# Side-chain chemistry of a minibinder against phosphoglycerate mutase

This site on bacterial phosphoglycerate mutase asks a binder to handle two kinds of surface at once: helices that mix charged and nonpolar side chains, and a neighbouring strand with backbone groups available for hydrogen bonding. Covering nonpolar surface is generally favorable, but any polar group that loses its water needs a new partner.

Target sequence: MPTAFFITHPEVSVDPATPVPAWRLSDRGVTRMRAFAGCAVLSGLTSIWSSSEAKAIEAAGLLAAGFGLPVQVDEQLGENDRSATGFLPPVDFERVADAFFANPHESVCGWERALDAQDRVARAVFRILATHHDGDIAFVSHGGVGTLLLCKLLNAPVSRSRDQPFQGHFFAFCLPGCKIIHEWQPIAER

Starting binder, 65 residues: MKITDVNLKDKDREIYSKMSDEELKEYLRKHGGRIELESKDGKKVVVTVLEDIIDVFLVKFVKKR

All structures and binding effects described here come from computation, and none has been measured. Each trial makes one or two changes to the incumbent, the best design so far, and is compared with it.

## Trial 1: L50V

After L50V, the binder is predicted to show a large gain in affinity over the starting design. On the binder's second strand, Leu50 rests against target Val30 and makes a backbone hydrogen bond to target Arg34. Valine keeps both contacts and also meets target Asp27.

Elsewhere, binder Met1 gains a backbone hydrogen bond with target Ala65, and binder Asp55 and Val59 reach target Leu62 and Ile57, respectively, while binder Phe57 loses target Val71. Valine's β-branched shape suits strands and may help seat the whole sheet. L50V is carried forward.

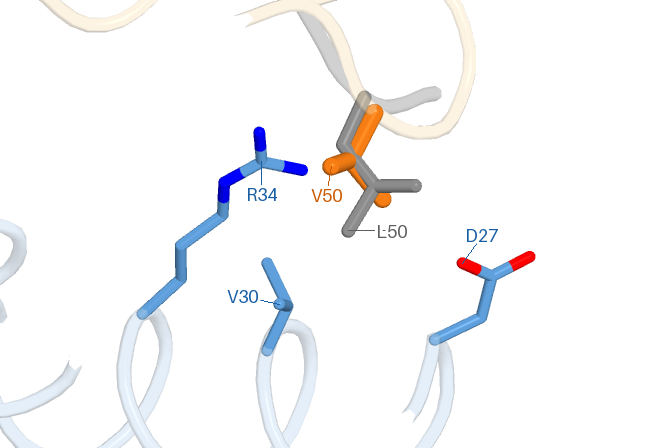
L50V beside target Asp27, Val30 and Arg34, with the old side chain gray, the new one orange and target residues blue. In every panel, a dashed line is a polar contact in that particular model; the text counts only contacts that most of the models share.

## Trial 2: E51P

Consider E51P, which is expected to hurt binding badly. In the incumbent, the loop residue Glu51 lies near the like charge of target Asp27. Proline removes that repulsion, yet the variant has no reliable placement on the target. Its ring and missing amide hydrogen may distort the loop between the second and third strands. The incumbent stays.

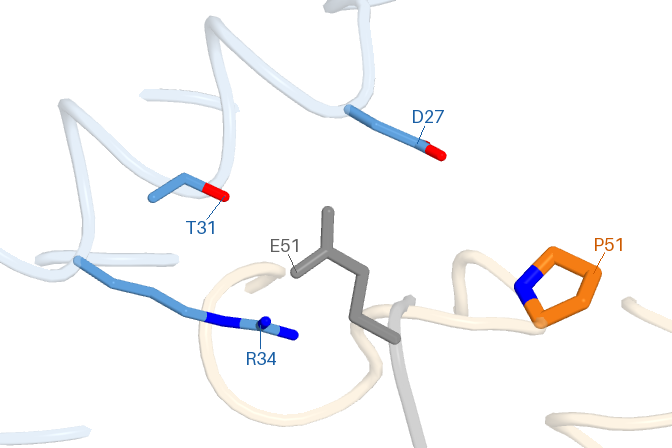
E51P laid onto the earlier design's pose, near target Asp27, Thr31 and Arg34.

## Trial 3: R34E and K60L

If the binder takes R34E and K60L, it is predicted to bind far less strongly. Binder Arg34, on the first strand, lies against target Arg24 despite their like charges. Binder Lys60, on the third, makes backbone hydrogen bonds with target Val71 and Val73.

Glutamate looks like a good partner for target Arg24, and leucine could keep the backbone bonds, so the old contacts do not explain the loss. No dependable complex emerges to show new ones. Neither change can be blamed alone, and both are dropped.

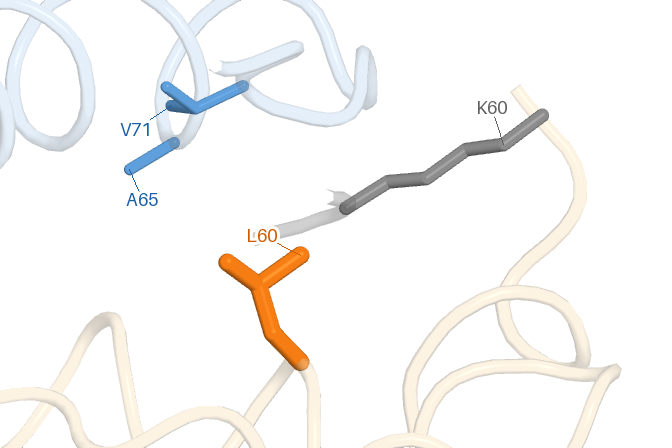
K60L laid onto the earlier design's pose, near target Ala65 and Val71.

## Trial 4: F57Y

F57Y brings a predicted gain in affinity over the incumbent. Binder Phe57, on the third strand, covers target Gly61, where the lack of a side chain leaves room on the helix for a flat ring. Tyrosine keeps this contact, and binder Lys43 now touches target Pro70. No hydrogen bond to the target appears for the hydroxyl, so its benefit is unclear, though it may suit a ring edge exposed to water. F57Y joins the incumbent.

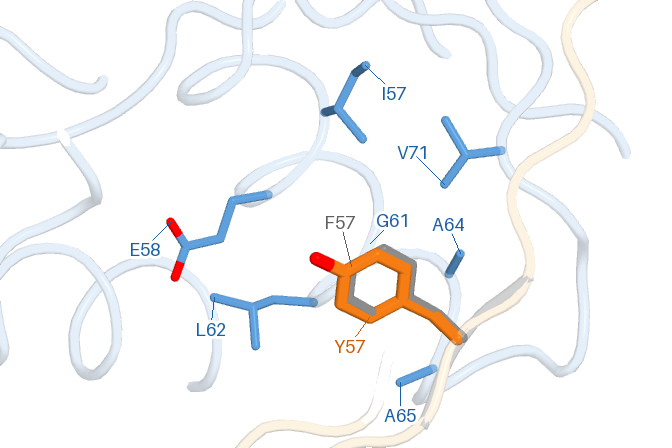
F57Y among target residues including Glu58, Gly61, Leu62 and Ala65.

## Trial 5: D55L

Take D55L, which hurts modelled binding. On the third strand, binder Asp55 forms a salt bridge with target Arg34 and contacts target Leu62. Leucine gives up both and touches target Ala65 instead.

Among other shifts, binder Val50 loses its hydrogen bond to target Arg34, while binder Glu51 bridges to that arginine and hydrogen-bonds to target Thr31. These new bonds apparently do not make up for the original charge pair. Asp55 is retained.

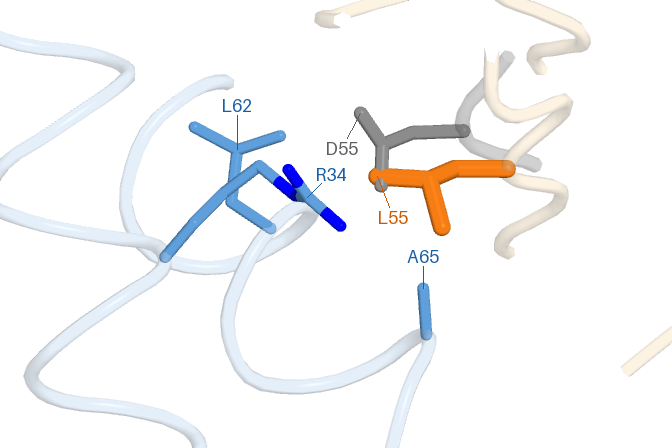
D55L with target Arg34, Leu62 and Ala65.

## Trial 6: E51D and K60V

With E51D and K60V, the binder is expected to bind about as strongly as the incumbent. The shorter acid at loop position 51 still sits near target Asp27, and binder Val60 preserves the backbone bonds to target Val71 and Val73, which do not require a lysine side chain. Binder Tyr57 and Lys64 pick up target Ala65 and Gln76, respectively, while binder Lys43 leaves target Pro70. The pair is not adopted.

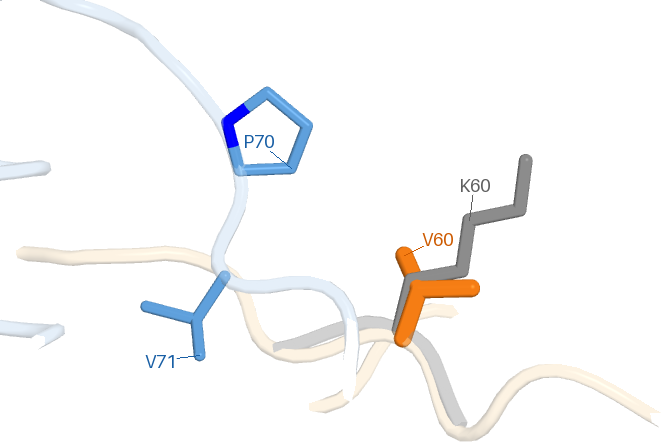
K60V with target Pro70 and Val71.

## Trial 7: Y57I and F61L

After Y57I and F61L, computed affinity falls far below the incumbent's. Binder Tyr57 normally covers target Gly61, and binder Phe61, just past the third strand, lies against target Ile57 and Val73. With both rings replaced by smaller aliphatic groups, the binder cannot be placed with confidence. Lost aromatic surface is a plausible cause, but this trial cannot divide the effect between the changes. Both rings stay.

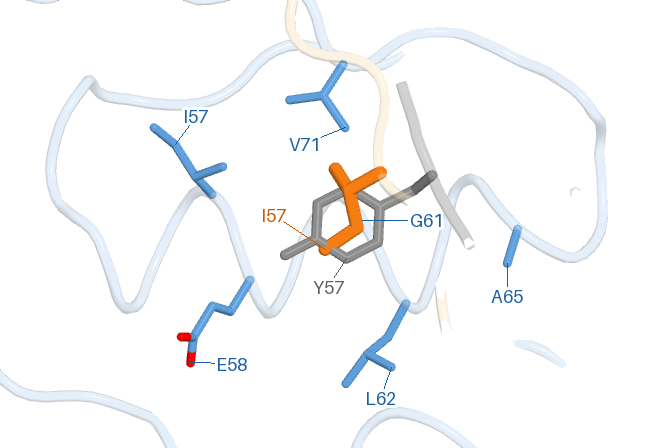
Y57I laid onto the earlier design's pose, near target Ile57, Gly61, Ala65 and Val71.

## Trial 8: M1L

Turning to M1L, predicted binding is essentially unchanged. At the binder's N-terminus, Met1 makes a backbone hydrogen bond with target Ala65 and touches target Gly68. Leucine keeps the bond and loses the glycine contact, which therefore seems to matter little. The incumbent keeps Met1.

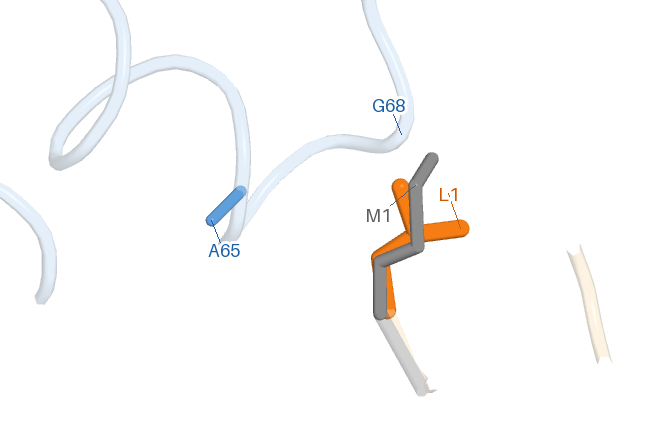
M1L with target Ala65 and Gly68.

## Trial 9: E51N and K63A

If E51N and K63A are made together, the binder is predicted to hold the target about equally well. Asparagine removes the like charge near target Asp27 but only grazes that residue and target Thr31 and Arg34. Binder position 63, in the tail, has no lasting target contact as lysine or alanine, and binder Tyr57 gains target Ala65. The repulsion appears to cost little, unless the two changes offset each other. Neither is kept.

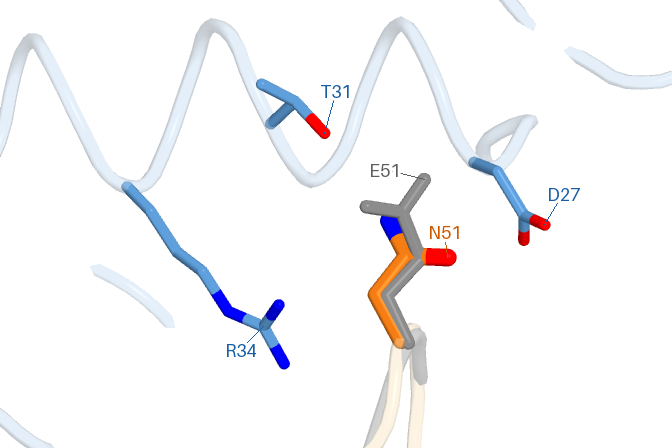
E51N with target Asp27, Thr31 and Arg34.

## Trial 10: M1I and L58Y

M1I and L58Y together give a predicted loss in affinity. Binder Ile1 keeps the backbone bond to target Ala65 but loses target Gly68. On the third strand, Tyr58 behaves like leucine, leaning on target Pro70 and pairing with the backbone of target Val71. Binder Lys43, however, loses its contact with that proline.

Since M1L sheds the same glycine contact without evident cost, crowding by tyrosine is one possibility, but isoleucine may also contribute. The incumbent stands.

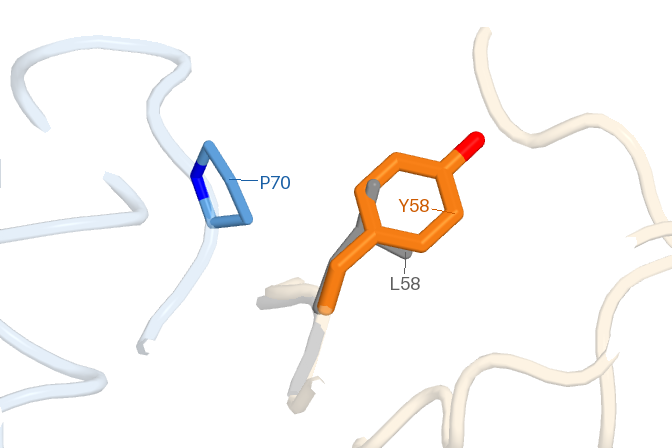
L58Y with target Pro70.

## Trial 11: Y57L

Now consider Y57L, which is predicted to hurt binding severely. Leucine replaces the ring that covers target Gly61, and no trustworthy bound arrangement results. Both phenylalanine and tyrosine support a complex, whereas neither variant with an aliphatic residue here does. This suggests that the shallow patch of helix needs a broad, flat partner. Tyr57 remains.

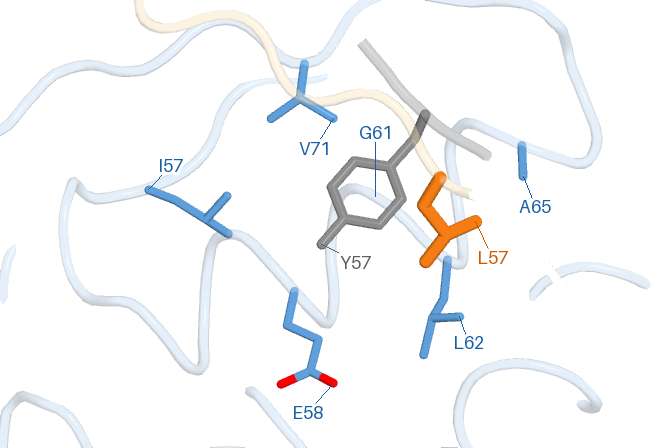
Y57L laid onto the earlier design's pose, near target Glu58, Gly61, Leu62 and Ala65.

## Trial 12: G33N

With G33N, the binder is expected to bind about as tightly as before. This position lies in the loop before the binder's first strand, and neither glycine nor asparagine keeps contact with the target. The loop seems to tolerate a side chain without benefiting from it. The change is not carried forward.

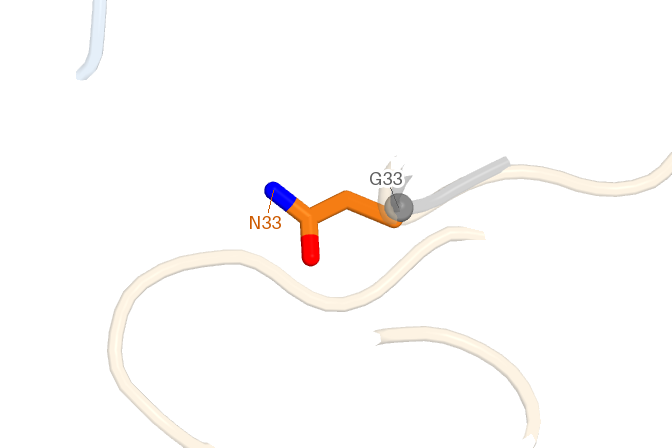
G33N, with no target residue close enough to be drawn.

## Trial 13: D55Q

After D55Q, the binder shows lower modelled affinity than the incumbent. Glutamine hydrogen-bonds to target Arg34 and lies along it, but aspartate's salt bridge and its contact with target Leu62 are gone. Binder Glu51 adds a hydrogen bond to target Thr31. A longer, neutral side chain seems a poor substitute for the compact carboxylate, and Asp55 stays.

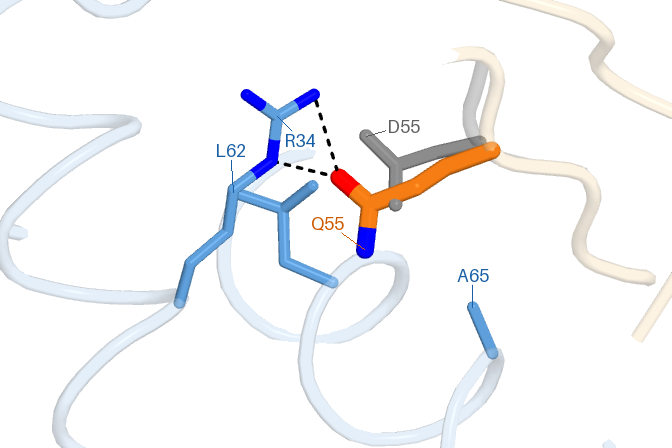
D55Q with target Arg34, Leu62 and Ala65.

## Trial 14: K43L and V62P

Take K43L with V62P, a pair predicted to help binding. On the second strand, binder Lys43 touches target Pro70, whereas Leu43 has no steady partner on the target. In the tail, binder Val62 contacts target Trp49 and makes a backbone hydrogen bond with target Val73. Proline loses both and rests against Val73 instead, while binder Val59 gains target Val71.

Proline may stiffen the exit from the third strand, but the contacts do not clearly explain the gain, and neither change is tested alone. Both enter the incumbent.

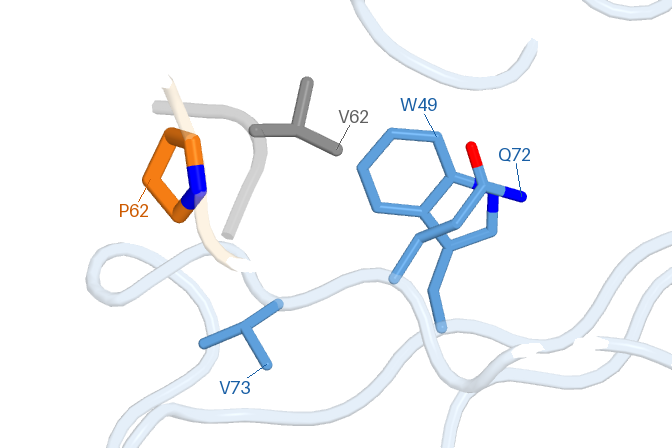
V62P with target Trp49, Gln72 and Val73.

## Trial 15: D55Y

If the binder takes D55Y, it is predicted to bind less strongly. Tyrosine hydrogen-bonds to target Arg34 and contacts both it and target Ala65, giving up the salt bridge and the contact with target Leu62. Binder Val50 loses target Asp27 and its hydrogen bond to target Arg34. As with D55L, binder Glu51 pairs with that arginine, apparently without repaying the loss. The incumbent is unchanged.

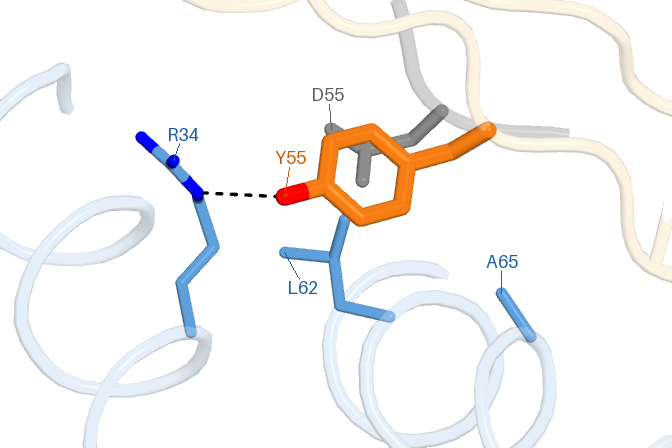
D55Y with target Arg34, Leu62 and Ala65.

## The best design

The best design of the series is the variant from trial 14, carrying K43L, L50V, F57Y and V62P. It is predicted to bind far better than the start, and its interface is modelled with confidence.

Final sequence: MKITDVNLKDKDREIYSKMSDEELKEYLRKHGGRIELESKDGLKVVVTVVEDIIDVYLVKFPKKR

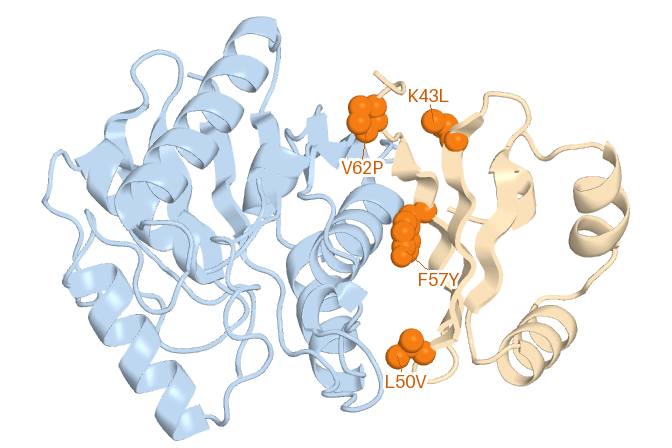
The whole final complex, with the target pale blue, the binder pale orange and side chains that differ from the start as orange spheres.

## What this target wants from a binder

The predictions favor an interface built around the binder's third strand. Binder positions 58 and 60 pair with the backbone of target Val71 and Val73, while the binder's nonpolar Leu58, Val59, Phe61 and Pro62 cover target Pro70, Ile57, Val71 and Val73. Pro62 is favored together with Leu43.

Against the helices, the predictions favor a compact valine at binder position 50 beside target Val30, aspartate at 55 to pair with target Arg34, and an aromatic ring at 57, preferably tyrosine, over target Gly61. Binder positions 1, 33, 51, 60 and 63 accept some substitutions without predicted gain.

The changes to avoid are neutral replacements for binder Asp55, aliphatic residues at 57 and proline at 51, along with the pairs R34E with K60L and M1I with L58Y.